The target is a DUF2958 family protein from Halanaerobium, or possibly one domain of it. Its site is a largely hydrophobic patch of loops with neighbouring strands and helix, and the binder is an antibody Fv.

Target sequence: MKLLTKEIEKKLPAIEEAKNSENCIVQVKYFHPLSSWTWYVAGYTDDHFWGLVDGDFLETGLISLEELKSVKLLGLGVERDLHFEPKPMSEVRKEIQKTRR

Starting binder: VH: EVKLVESGGGLVQPGGSRKLSCAASGFTFSSILMAWVRQAPGKGPEWVAFILPDENDKYYADTVTGRFTISRENAKNTLYLEMSSLRSEDTAMYYCARILYSSIRGDYDSYWGQGTSVTVSS VL: DVVMTQTPLSLPVSLGDQASISCRSSQSPVGRYDIPVYHWYLQKPGQSPKLLIYKISNRASGVPDRFSGSGSGTDFTLKISRVEAEDLGVYFCSQIRGNAMTFGGGTKLEIK

Predicted complex (target, then binder):
Amino acid sequence: MKLLTKEIEKKLPAIEEAKNSENCIVQVKYFHPLSSWTWYVAGYTDDHFWGLVDGDFLETGLISLEELKSVKLLGLGVERDLHFEPKPMSEVRKEIQKTRR
Amino acid sequence: EVKLVESGGGLVQPGGSRKLSCAASGFTFSSILMAWVRQAPGKGPEWVAFILPDENDKYYADTVTGRFTISRENAKNTLYLEMSSLRSEDTAMYYCARILYSSIRGDYDSYWGQGTSVTVSS
Amino acid sequence: DVVMTQTPLSLPVSLGDQASISCRSSQSPVGRYDIPVYHWYLQKPGQSPKLLIYKISNRASGVPDRFSGSGSGTDFTLKISRVEAEDLGVYFCSQIRGNAMTFGGGTKLEIK
Repeated sequence: MKLLTKEIEKKLPAIEEAKNSENCIVQVKYFHPLSSWTWYVAGYTDDHFWGLVDGDFLETGLISLEELKSVKLLGLGVERDLHFEPKPMSEVRKEIQKTRR
Repeated sequence: EVKLVESGGGLVQPGGSRKLSCAASGFTFSSILMAWVRQAPGKGPEWVAFILPDENDKYYADTVTGRFTISRENAKNTLYLEMSSLRSEDTAMYYCARILYSSIRGDYDSYWGQGTSVTVSS
Repeated sequence: DVVMTQTPLSLPVSLGDQASISCRSSQSPVGRYDIPVYHWYLQKPGQSPKLLIYKISNRASGVPDRFSGSGSGTDFTLKISRVEAEDLGVYFCSQIRGNAMTFGGGTKLEIK
């Protein structure tokens, strides 16, 4: 599955713009089908995403596109959630915190 | 109702060969990652091989690489394990397993059959 | 290769006791490319292993809420708040990492 399309690239502001927004919009959700790790992307610059990473910890940070492409578990790679609707990062955090509890 | 039924086990001499089969029903076999897992008496399970739904992408544990071949026939809902150059340490119960996941709910399931026994007599 | 070490190997209990089973991976996740996934299985006598807890802390369908899983890094724990007779058997932890699935050696939960 292609993780970054031209359509997705057009939707994503530069990382600095996304980071400076009080409540940036998560445009894309990436996940691995066999893992609990999820990447909620709000910005993109130069082969890096920026967003919320739901992994061992829930934190914002840089996400390398090349690293994301390299994640494999039993031959399965990271997928893009085609049913995800863009929403503010604050709402994403709220939803995650409900399920983690 | 999900069913996985393994067959083809039995007693085999060292250096011998055997082909195991797993008949699947109760789910869409052609869209599911399938695996063979074995368990020696009194031991924990050991994963042997898995095969992706495309019938082409296959992966093996180091302990069986070069000796075992996993395959599937999606049209027949059947998973296979061809074993050759068998050793006493291959003696185990062999389970057919499916790995199911839901990208929407984030759910995961791993369903194992009842197994077929392979005994490699030294 | 990854080794999954379970402790204890045998856990004698009385019905109604709390039980705690530990599992440790021999290797830490090492940044990029390495996102391991952890599960717990229960194998009752004469049966195949059944999924109990997936992705560290999620109960599989039909698993009672007296079972809970937790952990991070390399250390993972399965807890049973009140052991019932149906809980007896051998518990296995497992890890999916890269193209491999690795299991612990098992913990036998048995009556004192």

Numbering runs sequentially along each chain. The site includes two target loop segments, H32 to W37 and V71 to L76, along with strand residues F31, W39, V53, L62 and I63 and helix residues E67 and L68.

All structures and outcomes here are model predictions, so experiments might show something different. Each candidate is made from the incumbent, the best design so far, and its mutations are kept only if it comes out ahead.

## Heavy-chain 50 and 106

Hypothetically, would heavy-chain F50Y with G106P make binding worse or better? Far better, the model predicts, and this candidate becomes the incumbent.

Position 50, in CDR-H2, packs against target L74 with either ring, and tyrosine adds a hydroxyl. Position 106, in CDR-H3, has no lasting target contact as glycine or proline, but proline may stiffen the loop. That would fit the new heavy-chain contacts: I99 against target L34, I104 against target F31, and a backbone hydrogen bond from S102 to target P33. Heavy-chain Y108 leaves target L34, and light-chain N99 loses its hydrogen bond to target G75. This comparison cannot divide the credit between the mutations.

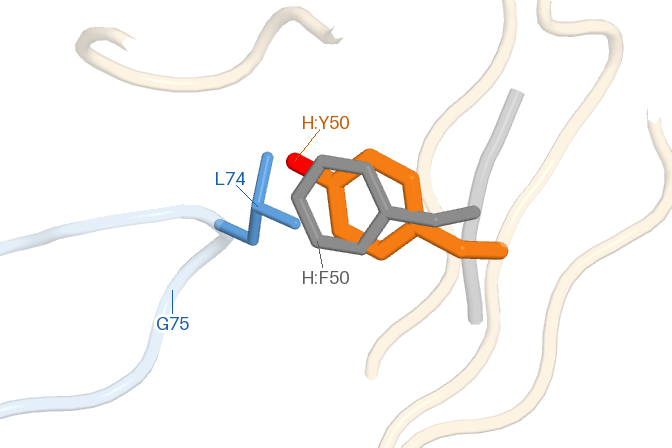
Heavy-chain F50Y beside target L74 and G75, with the old side chain gray, the new one orange and target residues blue. In every panel, a dashed line is a polar contact in that particular model; a bond that most other predictions lack is treated as absent in the text.

## Light-chain 96 and 100

Is the version with light-chain I96R and A100S a better binder than the incumbent? No, it is predicted to be far poorer.

In the incumbent's CDR-L3, I96 packs against target L73 and L74, while A100 grazes L74. The model cannot place the candidate reliably, so its contacts are unknown. A charged arginine probably suits those leucines poorly, though serine may share the blame.

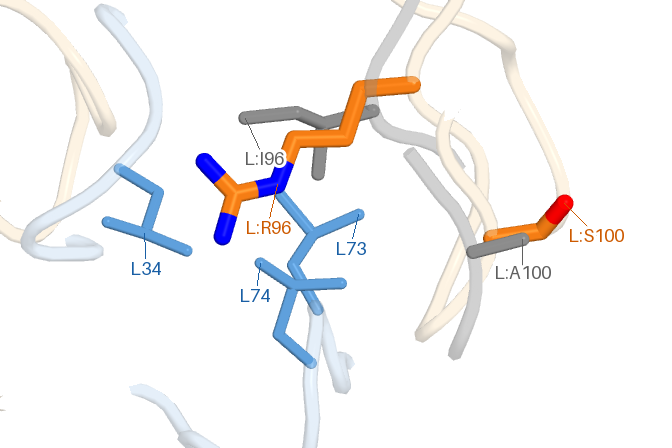
Light-chain I96R and A100S near target L34, L73 and L74, with the variant laid onto the earlier pose.

## Light-chain 99

Does predicted binding survive light-chain N99K intact? No, it weakens greatly.

Asparagine brushes target L74 and G75, whereas lysine brushes only L74. Across the interface, heavy-chain I99 loses target L34 and heavy-chain Y101 loses target L76. A longer side chain here may shift how the binder sits.

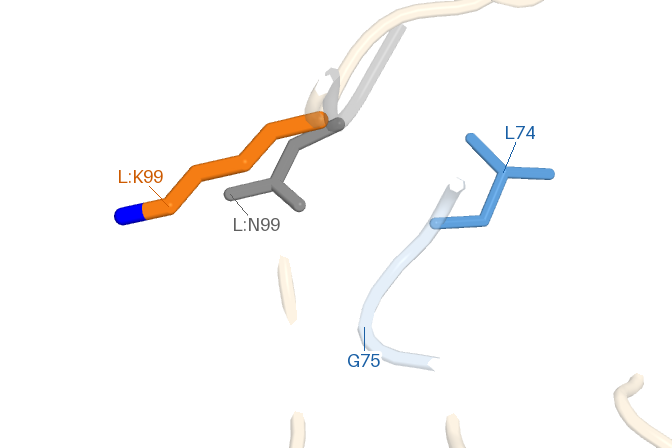
Light-chain N99K beside target L74 and G75.

## Light-chain 29

Would light-chain P29S help or hurt? It hurts predicted binding.

Neither residue has a lasting target contact from this CDR-L1 position. Yet heavy-chain L52 leaves target L76, I99 leaves target L34, and S102 loses its backbone bond to target P33, while heavy-chain Y108 regains target L34. The effect appears indirect, perhaps because proline helps shape the light-chain loop.

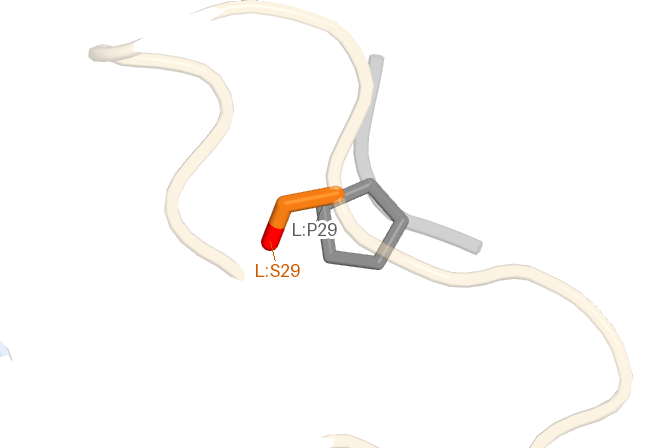
Light-chain P29S, with no target residue close enough to draw.

## Heavy-chain 100 and light-chain 32

Do heavy-chain L100G and light-chain R32V give a better binder than the incumbent? No, the prediction is for a poorer one.

Heavy-chain L100 lightly touches target P33 and L34, and glycine grazes only L34. Light-chain R32 hydrogen-bonds to the backbone of target L62, which a valine side chain cannot do; valine merely skims target W37. The bond from heavy-chain S102 to target P33 also goes. Lost polar contacts, a looser CDR-H3 or both could be responsible.

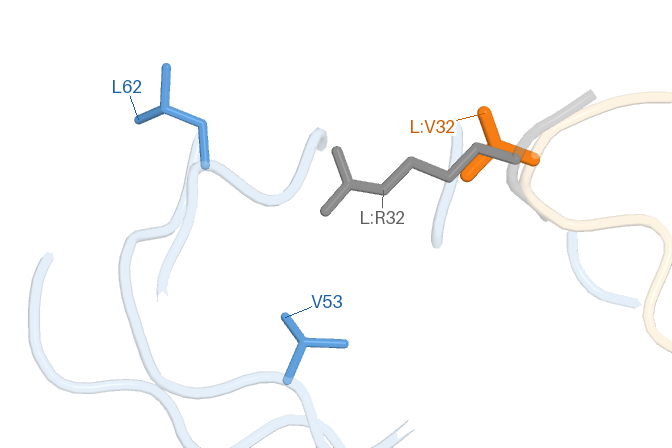
Light-chain R32V near target V53 and L62.

## Heavy-chain 33 and light-chain 98

Does modelled binding hold up under heavy-chain L33E and light-chain G98T? No, it becomes far weaker.

In the incumbent, heavy-chain L33 in CDR-H1 lies against target L74 and L76, and light-chain G98 forms a backbone hydrogen bond with target L74. No dependable pose emerges for the candidate. Glutamate would put a charge against leucines, and branched threonine might distort a backbone shape that glycine permits. Either could account for the result.

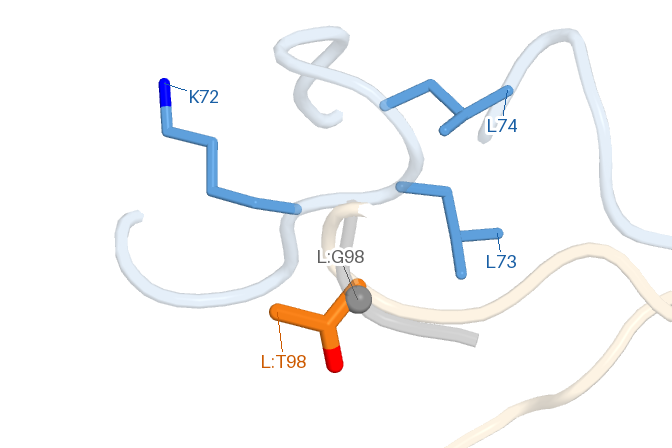
Light-chain G98T beside target K72, L73 and L74.

## Heavy-chain 59 and 102

Would heavy-chain Y59A with S102I make binding worse or better? Far worse, by the model's estimate.

Y59 brushes target L74 and G75, and S102 makes the backbone bond to target P33. Neither replacement holds a steady contact. Heavy-chain I99 also leaves target L34, and I104 moves from target F31 to H83. CDR-H3 seems to have shifted, but the two mutations' effects cannot be separated.

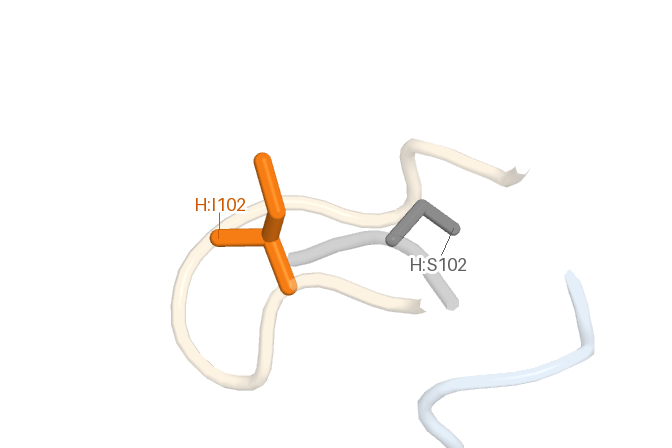
Heavy-chain S102I, with the old binder laid onto the new pose and no target residue close enough to draw.

## Light-chain 100

Does light-chain A100V outperform the incumbent? No, its computed binding is far poorer.

Both side chains only graze target L74. The candidate even adds packing between light-chain Y33 and target L68, and a hydrogen bond from light-chain N99 to the backbone of target G75. These contacts do not explain the loss. The position may simply need a side chain as small as alanine.

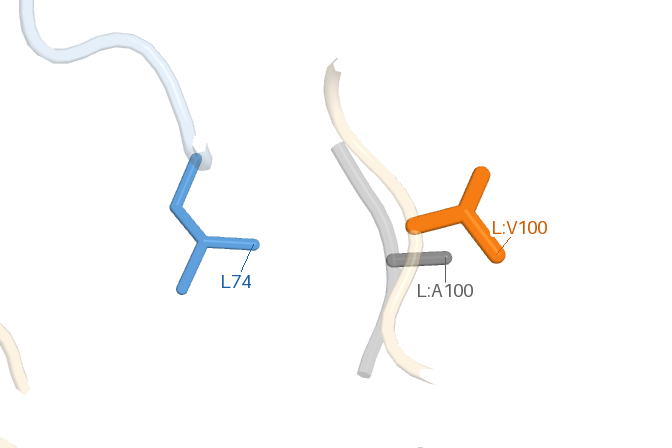
Light-chain A100V beside target L74.

## Heavy-chain 52 and light-chain 35

Does predicted binding come through heavy-chain L52F and light-chain I35W intact? No, it falls steeply.

Heavy-chain L52 rests on target G75 and L76, and light-chain I35 on target W37. With the aromatic replacements, the model finds no trustworthy arrangement. Both mutations stay hydrophobic but add bulk, so crowding at one or both positions is a plausible cause.

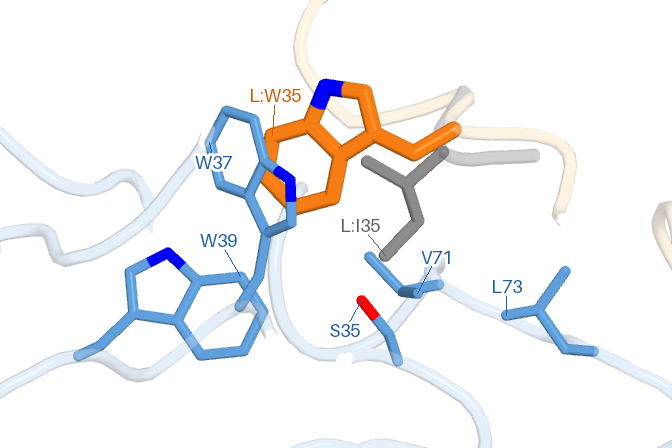
Light-chain I35W among target S35, W37, W39, V71 and L73.

## Heavy-chain 103 and light-chain 99

Would heavy-chain S103Q with light-chain N99W weaken or strengthen binding? The pair is predicted to weaken it greatly.

Glutamine reaches target F31, where serine has no steady contact. Tryptophan, despite its size, only grazes target L74 and drops asparagine's light touch on G75. Heavy-chain I99 loses target L34. The resemblance to N99K suggests that light-chain 99 dislikes larger residues, although S103Q may contribute.

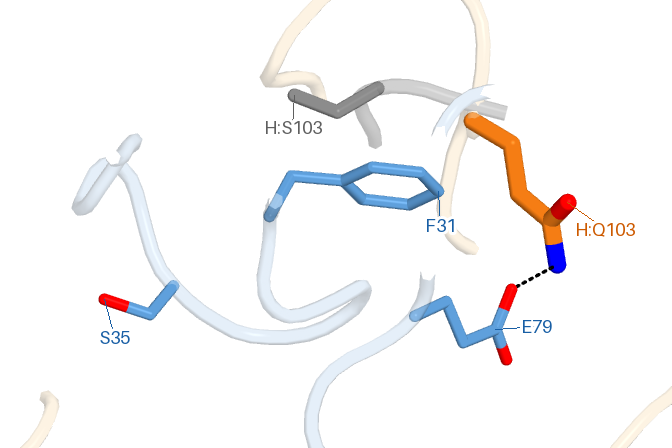
Heavy-chain S103Q near target F31, S35 and E79.

## Heavy-chain 59

Is the heavy-chain Y59P version a better binder than the incumbent? No, it is expected to bind far more poorly.

Proline loses tyrosine's light contact with target L74 and G75. Heavy-chain Y50 gains a hydrogen bond to the target G75 backbone, but CDR-H3 rearranges: I99, S102 and I104 lose target L34, P33 and F31 respectively, while I104 meets target H83 and Y108 meets L34. Both candidates lacking Y59 fare badly, suggesting that its ring helps position the binder.

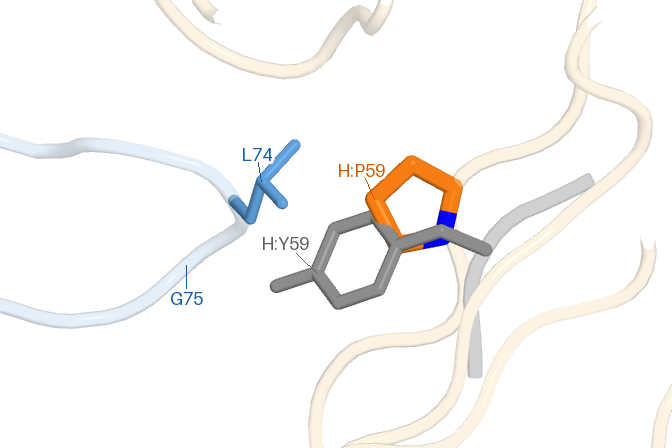
Heavy-chain Y59P near target L74 and G75.

## Heavy-chain 101

Does modelled binding survive heavy-chain Y101V intact? No, it weakens.

From CDR-H3, tyrosine spans both target loops, packing on P33, L34 and L76. Valine keeps P33 and L34 but misses L76. Heavy-chain I99, S102 and I104 also lose their contacts, while Y108 picks up target L34. Hydrophobicity without reach appears insufficient.

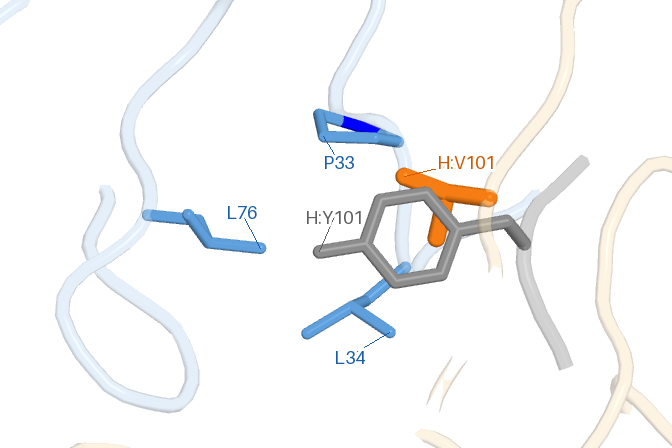
Heavy-chain Y101V near target P33, L34 and L76.

## Heavy-chain 101 again

Hypothetically, would heavy-chain Y101G make binding worse or better? Worse, the model predicts.

Glycine keeps none of tyrosine's packing on target P33, L34 and L76, and other contacts are unchanged. Together with valine, this points to the value of a side chain large enough to bridge the two loops.

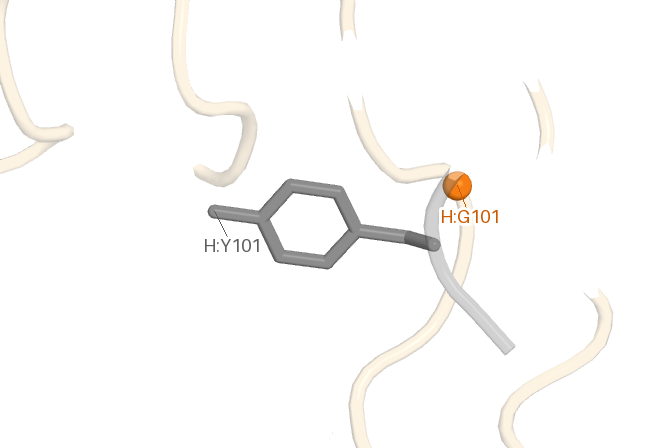
Heavy-chain Y101G, with the old binder laid onto the new pose and no target residue close enough to draw.

## Light-chain 36

Does light-chain P36S give a better binder than the incumbent? Yes, it is predicted to bind better, and it becomes the new incumbent.

Neither residue holds a steady target contact, and none is gained or lost elsewhere, so contacts do not explain the gain. The position lies in CDR-L1 between I35 and V37, which both meet the target, and removing proline's constraint may let them settle more comfortably.

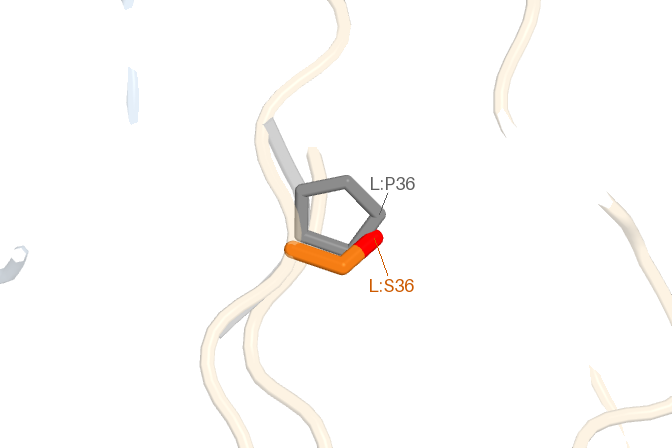
Light-chain P36S, with no target residue close enough to draw.

## Heavy-chain 50 and light-chain 56

Does predicted binding hold up under heavy-chain Y50F and light-chain I56T? No, it declines.

Heavy-chain 50 packs on target L74 with or without its hydroxyl, and light-chain 56, in CDR-L2, has no lasting contact either way. Heavy-chain I104 gains packing on target D81, and light-chain N99 bonds to the target G75 backbone. These gains do not explain the decline, and either mutation could cause it.

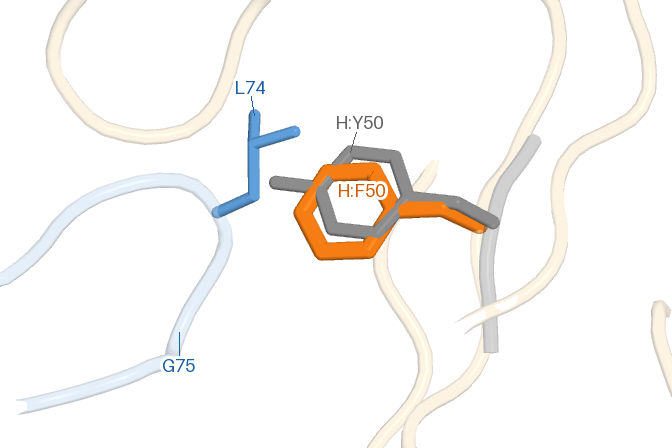
Heavy-chain Y50F beside target L74 and G75.

## Heavy-chain 104

Would heavy-chain I104G make binding worse or better? Neither: predicted binding is about the same, and the incumbent stays.

Isoleucine packs on target F31, and glycine gives up that contact without disturbing others. This hydrophobic contact therefore seems to contribute little.

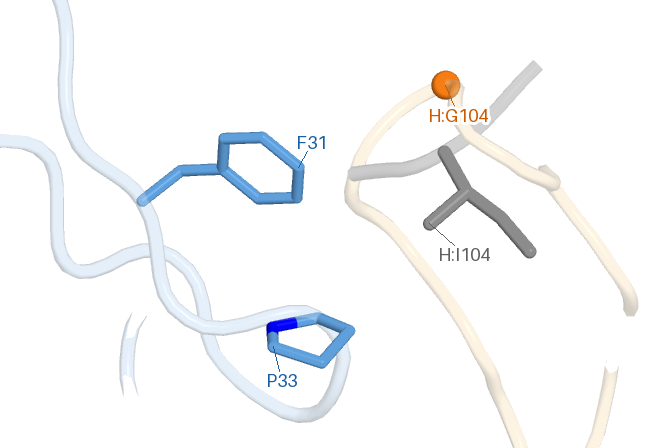
Heavy-chain I104G near target F31 and P33.

## Heavy-chain 50

Is the version with only heavy-chain Y50F a better binder than the incumbent? No, it is predicted to be poorer.

Phenylalanine still packs on target L74. Light-chain N99 gains its bond to target G75, while heavy-chain S103 loses packing on target F31. This isolated reversal shows that the model prefers tyrosine, though it leaves the share of heavy-chain G106P unknown. The hydroxyl makes no steady hydrogen bond to the target in the incumbent, so it may act by positioning the ring or its neighbours.

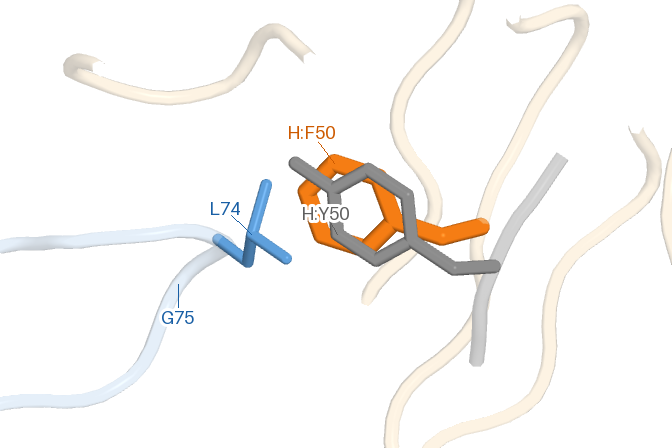
Heavy-chain Y50F near target L74 and G75.

## Heavy-chain 99

Does computed binding survive heavy-chain I99E intact? No, it weakens.

Isoleucine packs on target L34, whereas glutamate makes no steady contact. Heavy-chain S102 also loses its bond to target P33, and I104 leaves target F31. A carboxylate is costly to shield from water beside a leucine, which may unsettle CDR-H3.

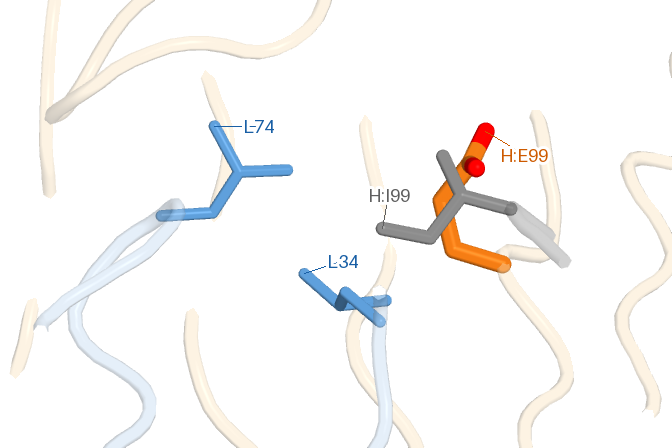
Heavy-chain I99E near target L34 and L74.

## What the target wants

The best design carries heavy-chain F50Y and G106P and light-chain P36S. It has a confidently modelled interface and is predicted to bind far better than the start.

Final binder: VH: EVKLVESGGGLVQPGGSRKLSCAASGFTFSSILMAWVRQAPGKGPEWVAYILPDENDKYYADTVTGRFTISRENAKNTLYLEMSSLRSEDTAMYYCARILYSSIRPDYDSYWGQGTSVTVSS VL: DVVMTQTPLSLPVSLGDQASISCRSSQSPVGRYDISVYHWYLQKPGQSPKLLIYKISNRASGVPDRFSGSGSGTDFTLKISRVEAEDLGVYFCSQIRGNAMTFGGGTKLEIK

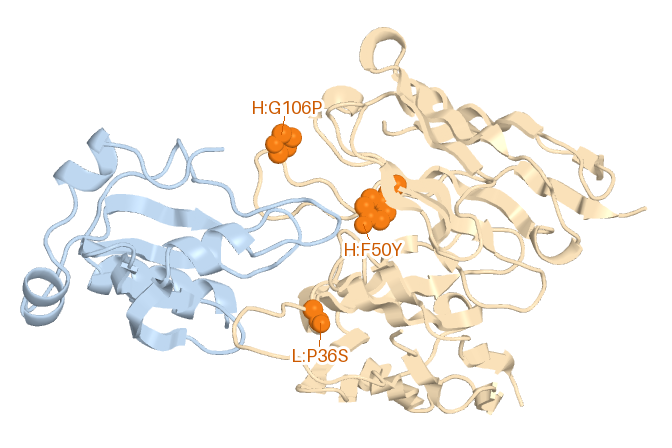
The whole final complex, with the target pale blue, the binder pale orange and side chains that differ from the start as orange spheres.

The predictions favor hydrophobic cover over target L73 to L76, supplied by heavy-chain L33, Y50, L52 and Y59 and light-chain I96 and M101. Tyrosine is preferred to phenylalanine at heavy-chain 50. At target P33 and L34, they favor a nonpolar heavy-chain 99 and a large ring at heavy-chain 101 that also reaches L76. Heavy-chain I104 appears dispensable.

Light-chain Y33 and I35 cover target W37 and W39, with Y33 also hydrogen-bonding to W39. Further hydrogen bonds run to the target backbone, from heavy-chain S102 to P33 and from light-chain R32, K55 and G98 to L62, S35 and L74 respectively. These positions are mutated only in pairs or not at all, so their individual importance is uncertain.

The predictions argue against charges facing the target's leucines, larger residues at light-chain 99 and 100, and removing the rings at heavy-chain 59 and 101. Added bulk at heavy-chain 52 and light-chain 35 is disfavored at least in combination. Away from direct contact, the model favors proline at light-chain 29 and serine at light-chain 36, which suggests that loop shape matters alongside the side chains that touch the target.